The starting design is an antibody Fv modelled against a thioredoxin family protein from Betaproteobacteria. All structures and outcomes here are computed from predicted complexes, not measured. HC and LC denote the binder's heavy and light chains, numbered sequentially along each chain.

Target: MTINKIAQGLHRLLLASLLVLGLAQAALAEPARAYTDAAFKAAMAEGKAVLVEVHADWCPACKKQAPLLDALSQEAPYTTIVRFRVDFDQPGTALKTLKVNSQASLLLFKGNKEIARSAFDLDPRSIRTMLAKAG

Starting design: VH: QVQLVQSGAEVKKPGASVKVSCKASGYTFTDDKIHWVRQAPGQRLEWMGWILPDSGKTRYSQKFQDRVTITRDTSTTTAYMELSSLRSEDTAVYYCALEDDDDPLFRLTIWGQGTMVTVSS VL: DIVMTQSPDSLAVSLGERATINCKSSQSDPNSSASYFQLAWYQQKPGQPPNLLIYWLSKRASGVPDRFSGSGSGTDFTLTISSLQAEDVAVYYCHQQRGYRETFGGGTKVEIK

Predicted starting complex, target first:
Amino acid sequence: MTINKIAQGLHRLLLASLLVLGLAQAALAEPARAYTDAAFKAAMAEGKAVLVEVHADWCPACKKQAPLLDALSQEAPYTTIVRFRVDFDQPGTALKTLKVNSQASLLLFKGNKEIARSAFDLDPRSIRTMLAKAG
Amino acid sequence: QVQLVQSGAEVKKPGASVKVSCKASGYTFTDDKIHWVRQAPGQRLEWMGWILPDSGKTRYSQKFQDRVTITRDTSTTTAYMELSSLRSEDTAVYYCALEDDDDPLFRLTIWGQGTMVTVSS
Amino acid sequence: DIVMTQSPDSLAVSLGERATINCKSSQSDPNSSASYFQLAWYQQKPGQPPNLLIYWLSKRASGVPDRFSGSGSGTDFTLTISSLQAEDVAVYYCHQQRGYRETFGGGTKVEIK
């Protein structure tokens, strides 16, 4: 076995190890989707944890909340939470169905049940504590 | 430094319309809502509505939605409130107020000086 | 729309004593874990526009003395002036910006006894 074949074997093992590590780090959360009753019910029927975010573009709290949710959703325990966004100005039936009366509301679901909700929560620690209930 | 300067007092007859202006100085119109709030003599503050100066999007109180129109002119940094079909109950001081967009929490930090509108026959 | 009900309508308090003003909302969010409400308090002196005192339930606006504090939960909110000063004679309003439309309370006039 030549030195050249040993070096190629080590090089392939290093490349394979880097690919495995890269793939392990590539599990990113999906961005929030527009809320529809159909997509919400489908995610619930699959037994997924679901976060519903009620947003208005004119709402300063909503503007600050959105990047906090994006950042927290990238943390490993939370990357599998399915996120929906309700447009508070064009909510369809969502606000009535979910019994929401406020922009900047967060609703967390698991096991076909609502397990937490909040309004105007801008504290990353408080939001993280809520998301942890899904785990 | 931001200031809101309103147009002067007006005397109107019932059935007329009034248009009150609110000029923002030291400020470029952005996403910050401009609110209109009125106060009849000895009475509480009443929220009438707001406008987003950038888009022109408005929201009105249910009480006033059929009679109030809020507009703006971005070139002059001026908001306007027009109230139609005036009644004696519309006699009030009318304020504009600016929502502070630098804080994610709603608050009305800057108020105009008020415009007295008197409706009398 | 959310109705904000203030009590009392007027309040007479001796200089240096505590003044307590209540505001009740017709609606609350069930089981909210956040203490952050879109509730503000305004002070209005005769012939002047309102001035912001408290926002986000309990945060003092810039330049507001420590004797002013806001608190509350659910539907019940309180403005407290811990030691009334002569310059605190005014009408006080609560204000909410929750939902599609905003509402003010009816006001509480604070006077020196």
């Amino acid at each position: 076995m030549t030195i050249n074949k040993i070096a190629q074997g080590l090089h392939r093992l290093l490349l394979a190890s880097l690919l495995v590590l890269g793939l392990a780090q590539a599990a990113l959360a999906e961005p929030a989707r527009a809320y529809t009753d159909a997509a919400f019910k489908a995610a619930m029927a699959e037994g997924k944890a679901v976060l519903v975010e009620v947003h208005a573009d004119w709402c300063p709290a909503c503007k600050k909340q959105a990047p906090l949710l994006d950042a927290l959703s990238q943390e490993a325990p939370y990357t599998t939470i399915v996120r929906f966004r309700v447009d508070f100005d064009q909510p369809g039936t969502a606000l009535k169905t979910l019994k929401v009366n406020s922009q900047a509301s967060l609703l967390l679901f698991k096991g076909n049940k609502e397990i937490a909700r909040s309004a105007f929560d801008l504290d990353p620690r408080s939001i993280r504590t809520m998301l942890a209930k899904a785990g | 430094q931001v200031q809101l300067v309103q147009s002067g007092a007006e005397v109107k007859k019932p059935g007329a319309s009034v248009k009150v202006s609110c000029k923002a100085s030291g400020y470029t119109f952005t996403d910050d809502k401009i609110h209109w709030v009125r106060q009849a003599p000895g009475q509480r503050l009443e929220w009438m509505g707001w406008i987003l100066p950038d888009s022109g999007k408005t929201r009105y109180s249910q009480k006033f939605q059929d009679r109030v129109t809020i507009t703006r002119d971005t070139s002059t940094t001026t908001a306007y409130m027009e109230l139609s079909s005036l009644r004696s109950e519309d006699t009030a001081v009318y304020y504009c107020a600016l929502e502070d967009d630098d804080d994610p929490l709603f608050r009305l930090t800057i108020w105009g000086q008020g415009t007295m509108v008197t409706v009398s026959s | 729309d959310i109705v904000m009900t203030q009590s009392p309508d007027s309040l007479a308090v001796s200089l240096g004593e505590r003044a307590t003003i209540n505001c009740k909302s017709s609606q609350s969010d069930p089981n909210s874990s956040a203490s952050y409400f879109q509730l503000a308090w305004y002070q209005q002196k005769p012939g002047q526009p309102p001035n912001l005192l408290i926002y986000w339930l309990s945060k003092r606006a810039s330049g507001v003395p420590d004797r002013f504090s806001g608190s509350g939960s659910g539907t019940d909110f309180t403005l407290t002036i811990s030691s009334l000063q002569a310059e605190d004679v005014a009408v006080y309003y609560c204000h909410q910006q929750r939902g599609y439309r905003e509402t003010f309370g009816g006001g509480t006039k604070v006077e020196i006894k």

HC Lys33, Trp50 and Leu52 gather around target Trp58. Nearby, HC Lys57 and Arg59 form salt bridges with target Asp89, while HC Asp31 and Asp101 pair with target Lys63. The LC covers target Phe120 and Leu122, and its CDR-L3 loop meets target Phe88 and the stretch from Asn101 to Gln103.

## Round 1: HC R59T/LC S33P

HC Arg59 pairs with target Asp89, whereas LC Ser33 has no steady contact. Swapping both is predicted to be strongly deleterious, and no reliable pose emerges. Threonine is too short and lacks the charge to keep the salt bridge, though proline could also distort CDR-L1.

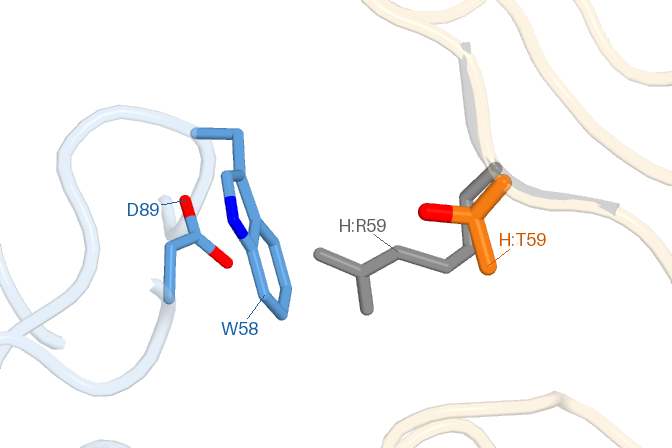
HC R59T, laid onto the earlier pose near target Trp58 and Asp89, with the old side chain gray, the new one orange and target residues blue. Each close-up shows one of several predicted models, with close polar atoms joined by dashes; a bond that most other predictions lack is treated as absent in the text.

## Round 2: HC R59L/L105G

HC Arg59 again gives up its salt-bridging side chain, along with HC Leu105, which grazes target Leu122. The predicted effect is strongly deleterious, leaving the pose uncertain. Leucine offers target Asp89 no charge, and glycine may loosen CDR-H3.

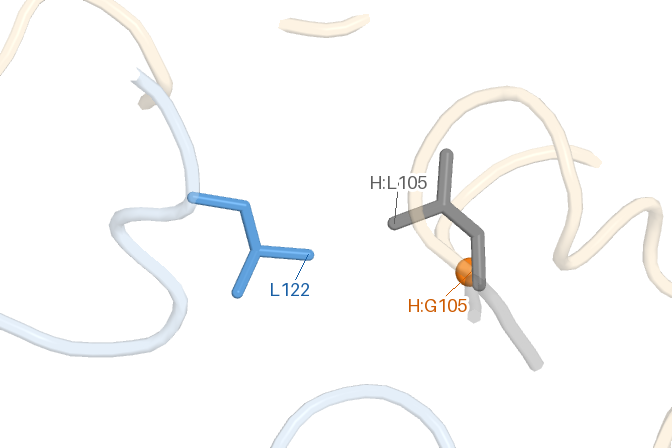
HC L105G near target Leu122.

## Round 3: LC Q97G

LC Gln97 hydrogen-bonds to target Gln103 through its backbone. Its replacement is predicted to be neutral and is not kept. Glycine makes the same bond, which probably explains why the side chain is dispensable. Elsewhere, HC Pro104 gains contact with target Pro60.

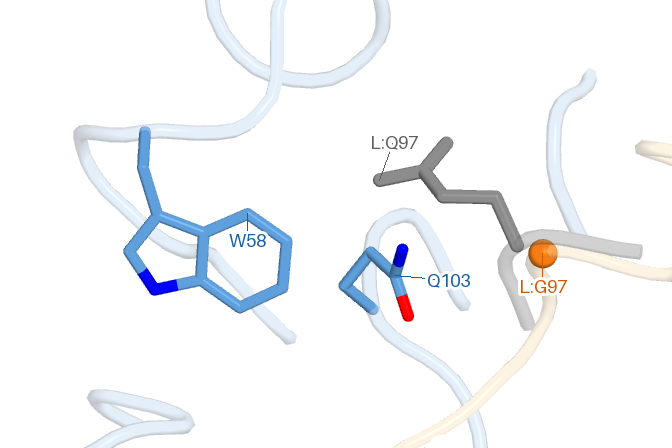
LC Q97G with target Trp58 and Gln103.

## Round 4: HC R59M/LC Q27S

This round replaces HC Arg59, the partner of target Asp89, and LC Gln27, which brushes target Asn101. The pair is predicted to be strongly deleterious, with no dependable pose. Methionine is long and flexible but uncharged. Three large losses now share the removal of HC Arg59, suggesting that its salt bridge matters, although each involves a second swap.

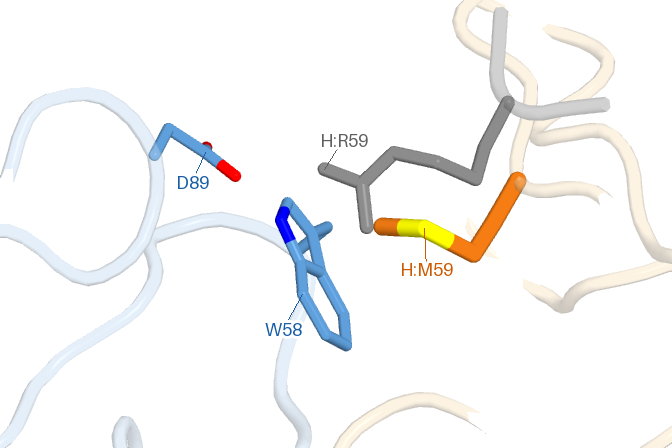
HC R59M beside target Trp58 and Asp89.

## Round 5: LC G99R

The backbone of LC Gly99 hydrogen-bonds to target Gln103. Arginine here is predicted to be strongly deleterious, and the complex cannot be modelled with confidence. The loop probably lies too close to the target for a large side chain, or needs a conformation that favors glycine.

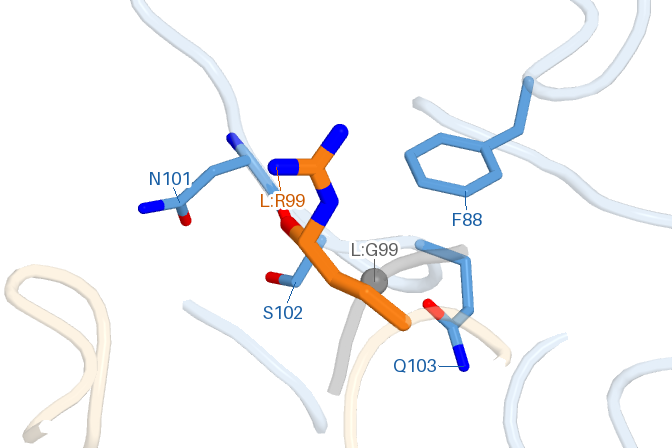
LC G99R among target Phe88, Asn101, Ser102 and Gln103.

## Round 6: HC L52Y/LC F37Y

HC Leu52 rests against target Trp58, and LC Phe37 has no steady contact. Together the swaps are predicted to be beneficial, and this becomes the best design so far.

HC Tyr52 packs against target Asp57 and Trp58 and hydrogen-bonds to the Asp57 backbone. HC Lys57 gains packing on target Asp89, while LC Gln97 and Arg98 lose contacts with target Gln103 and Ser102, respectively. LC Tyr37 still makes no steady contact. The ring and hydroxyl of HC Tyr52 are thus the likelier source of the gain, but neither swap is tested alone.

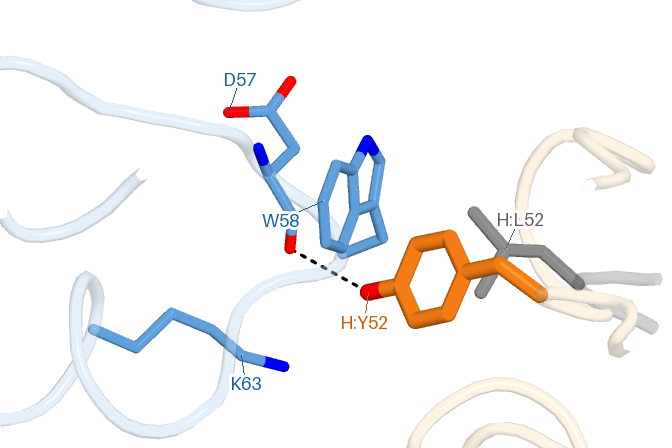
HC L52Y with target Asp57, Trp58 and Lys63.

## Round 7: HC P104W/LC Y100V

In the best design so far, HC Pro104 makes a backbone hydrogen bond with target Ala61 and packs on target Lys64 and Leu122. LC Tyr100 lies against target Trp58 and Phe88. Changing both is predicted to be deleterious.

The new residues keep those packing partners, but the backbone bond disappears. LC Gln38 also leaves target Phe120, while HC Lys57 reaches target Trp58. Proline may have shaped CDR-H3 for that bond, and valine offers less surface than tyrosine.

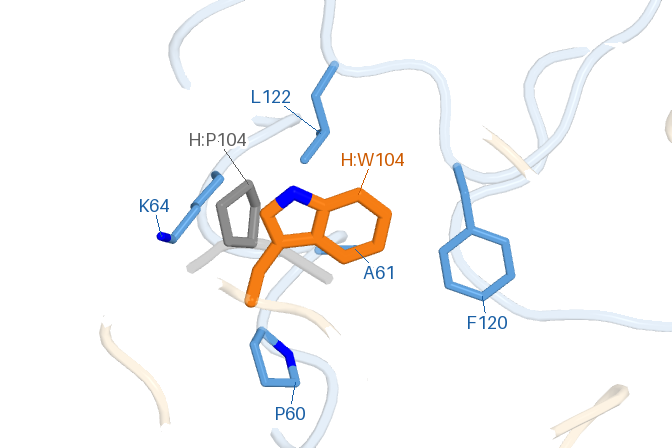
HC P104W with target Pro60, Ala61, Lys64, Phe120 and Leu122.

## Round 8: HC F106D

HC Phe106 has no steady contact with the target. Aspartate proves neutral in the prediction and is not carried forward. It only skims target Pro60, while HC Arg59 adds packing on target Trp58. In this pose the position seems too peripheral for its chemistry to matter much.

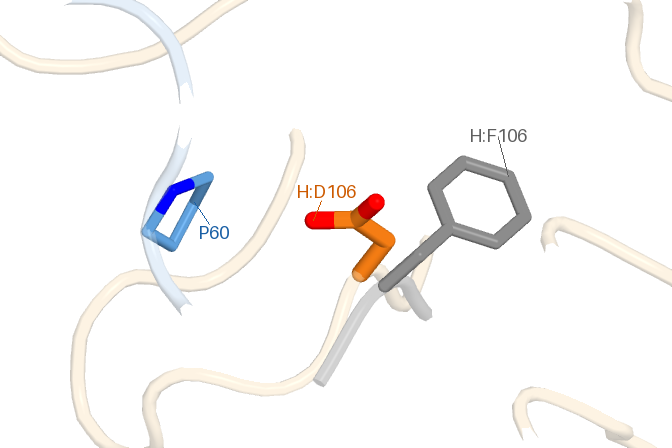
HC F106D near target Pro60.

## Round 9: HC W50F

HC Trp50 packs against target Trp58. Phenylalanine is predicted to be strongly deleterious, and no trustworthy pose remains. Aromatic character alone appears insufficient: the larger indole probably fills space beside target Trp58 or supports neighboring binder side chains.

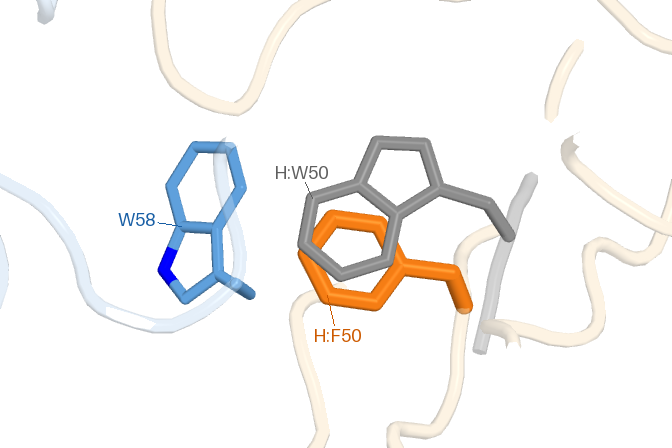
HC W50F beside target Trp58.

## Round 10: HC Y52N/LC Y100W

HC Tyr52 contacts target Asp57 and Trp58, and LC Tyr100 contacts target Trp58 and Phe88. The combination is predicted to be deleterious, and its pose is unresolved. Asparagine can form hydrogen bonds but lacks tyrosine's reach and ring, while tryptophan adds bulk. This round alone cannot separate the two effects.

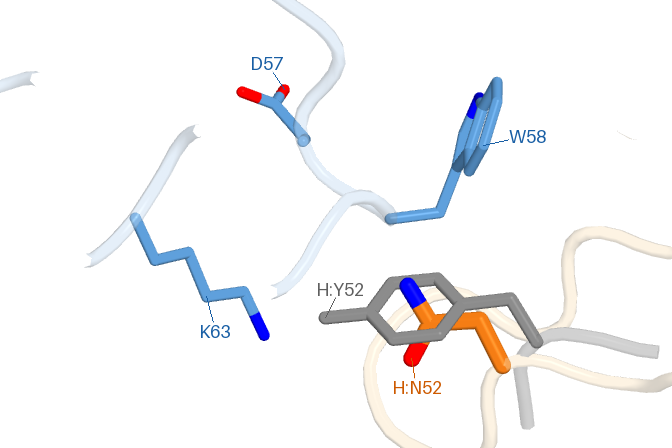
HC Y52N with target Asp57, Trp58 and Lys63.

## Round 11: LC S33W/G99E

LC Ser33 now brushes target Ala119, and LC Gly99 lightly touches target Phe88 and Asn101 through Gln103. A strongly deleterious effect is predicted, without a settled pose. Both glutamate and arginine at LC 99 accompany large losses, which points to crowding or backbone strain more than the sign of the charge. The bulky LC Trp33 may contribute too.

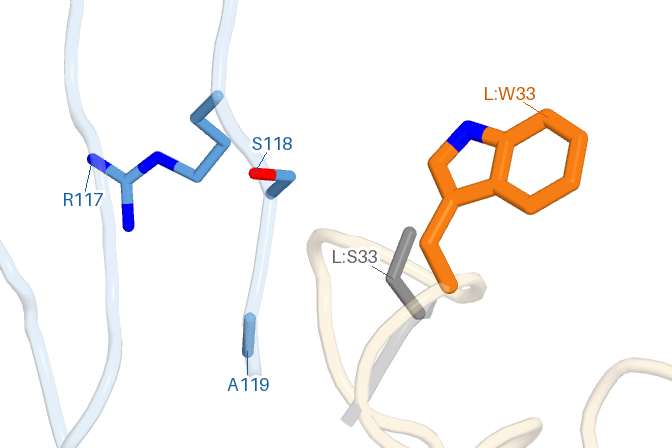
LC S33W, laid onto the earlier pose beside target Arg117, Ser118 and Ala119.

## Round 12: HC K33H/P104S

HC Lys33 packs on target Trp58 and hydrogen-bonds to its backbone, while HC Pro104 meets target Ala61, Lys64 and Leu122. These swaps are predicted to be strongly deleterious, and the binder cannot be placed reliably. Histidine is shorter than lysine and mostly uncharged, and serine removes proline's constraint on the loop. Either could be responsible.

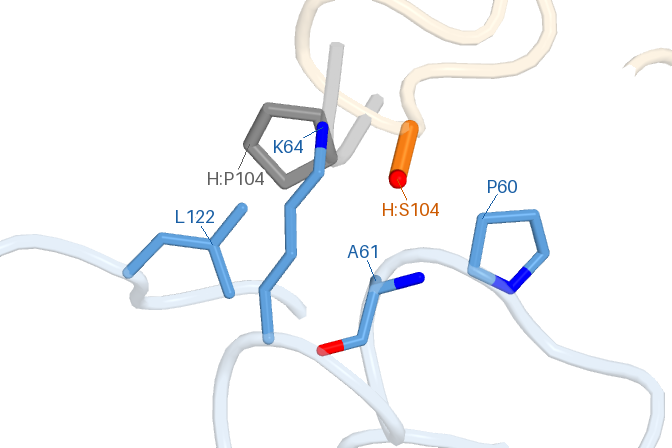
HC P104S with target Pro60, Ala61, Lys64 and Leu122.

## Round 13: LC P30M/Y100F

LC Pro30 grazes target Asn101, and LC Tyr100 packs on target Trp58 and Phe88. The predicted result is neutral, so neither swap is kept. Neither new residue holds a steady contact, but LC Arg98 gains packing on target Phe120, which may offset the loss.

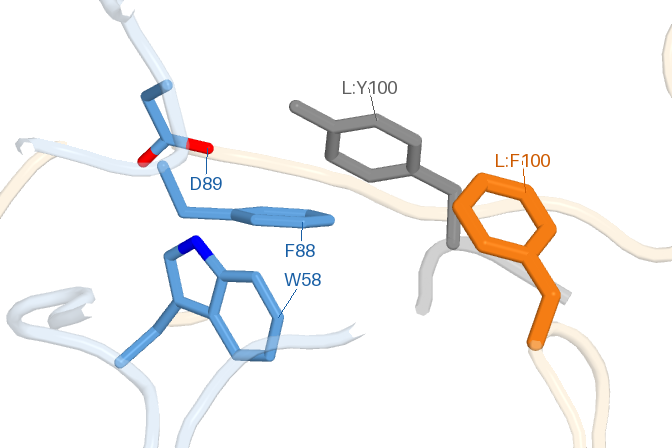
LC Y100F near target Trp58, Phe88 and Asp89.

## Round 14: LC Y100W

LC Tyr100, against target Trp58 and Phe88, is now changed alone. Tryptophan is predicted to be beneficial and joins the best design so far.

It keeps both partners, and HC Lys57 gains packing on target Trp58. The broader ring probably fits this aromatic patch more fully. Because the same swap appears in round 10, that loss most likely comes from HC Y52N.

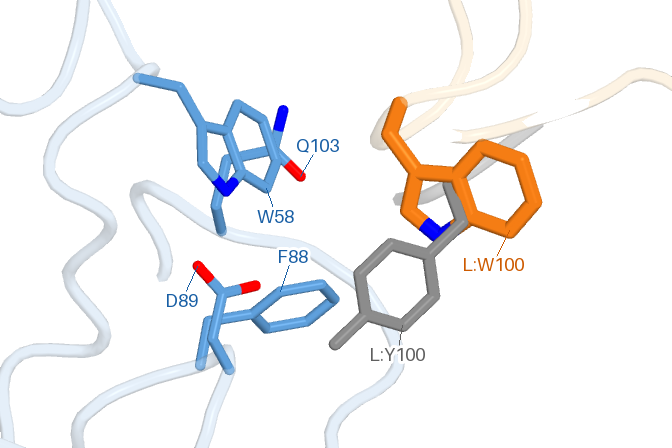
LC Y100W with target Trp58, Phe88, Asp89 and Gln103.

## Round 15: HC K33R/F106D

HC Lys33 touches the side chain and backbone of target Trp58, and HC Phe106 has no steady contact. The pair is predicted to be beneficial, and both swaps are carried forward.

The pose shifts. HC Arg33 packs on target Trp58 without the former hydrogen bond, and HC Asp106 packs on target Pro60. The HC Asp31 backbone bonds to target Lys63, and HC Leu105 meets target Lys64. LC Tyr37 replaces LC Tyr36 against target Phe120, while LC contacts with target Ala119 and Asp121 are lost.

Arginine's flat, charged group may suit the target's indole ring. HC F106D alone is neutral in round 8, hinting that arginine matters, but that background differs and the swaps may cooperate.

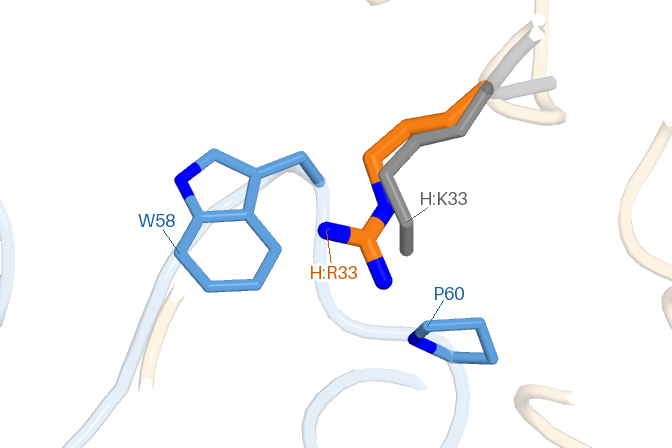
HC K33R with target Trp58 and Pro60.

## Round 16: HC D106N/LC Q38N

HC Asp106 lies against target Pro60, and LC Gln38 against target Phe120. Asparagine at both sites is predicted to be deleterious.

Both contacts vanish, as does that of HC Leu105 with target Lys64. New packing by HC Pro104 on target Ala61 and Leu122, and by LC Asn31 on target Ala119, apparently fails to compensate. The shorter LC side chain may not reach its partner, and the lost HC charge may reposition CDR-H3.

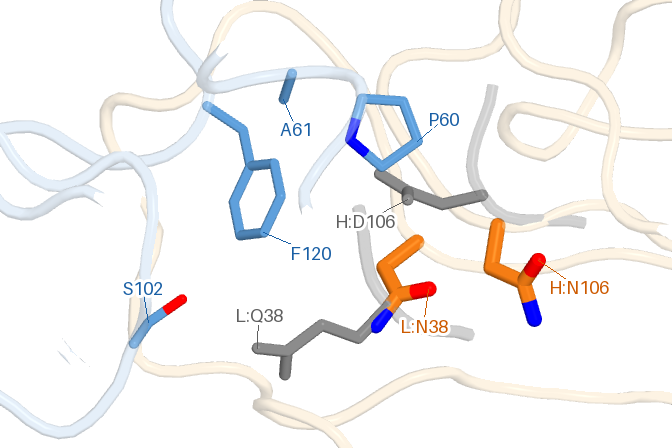
HC D106N/LC Q38N with target Pro60, Ala61, Ser102 and Phe120.

## What the predictions favor

The best design overall comes from round 15 and carries HC K33R/L52Y/F106D and LC F37Y/Y100W. It has a confidently modelled interface and is predicted to be far better than the start.

Final design: VH: QVQLVQSGAEVKKPGASVKVSCKASGYTFTDDRIHWVRQAPGQRLEWMGWIYPDSGKTRYSQKFQDRVTITRDTSTTTAYMELSSLRSEDTAVYYCALEDDDDPLDRLTIWGQGTMVTVSS VL: DIVMTQSPDSLAVSLGERATINCKSSQSDPNSSASYYQLAWYQQKPGQPPNLLIYWLSKRASGVPDRFSGSGSGTDFTLTISSLQAEDVAVYYCHQQRGWRETFGGGTKVEIK

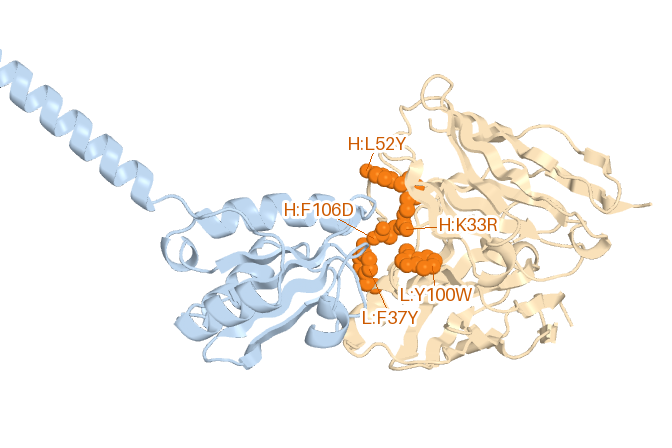
The final complex, with the target pale blue, the binder pale orange and side chains that differ from the start as orange spheres.

The predictions favor surrounding target Trp58 with broad side chains: tryptophan at HC 50 and LC 100, arginine at HC 33, and tyrosine at HC 52, which also bonds to the target Asp57 backbone. They favor a positive partner for target Asp89 at HC 59, and glycine at LC 99, whose backbone meets target Gln103. With less certainty, they support HC Leu105 and Asp106 against the target helix bearing Pro60, HC Pro104 to shape that loop, and LC Tyr37 and Gln38 against target Phe120.

The changes to avoid are smaller side chains at HC 50 and 52, loss of charge at HC 59, and bulk at LC 99. Even a conservative swap can be costly beside target Trp58, whereas a position that contacts the target only through its backbone, such as LC 97, can tolerate losing its side chain.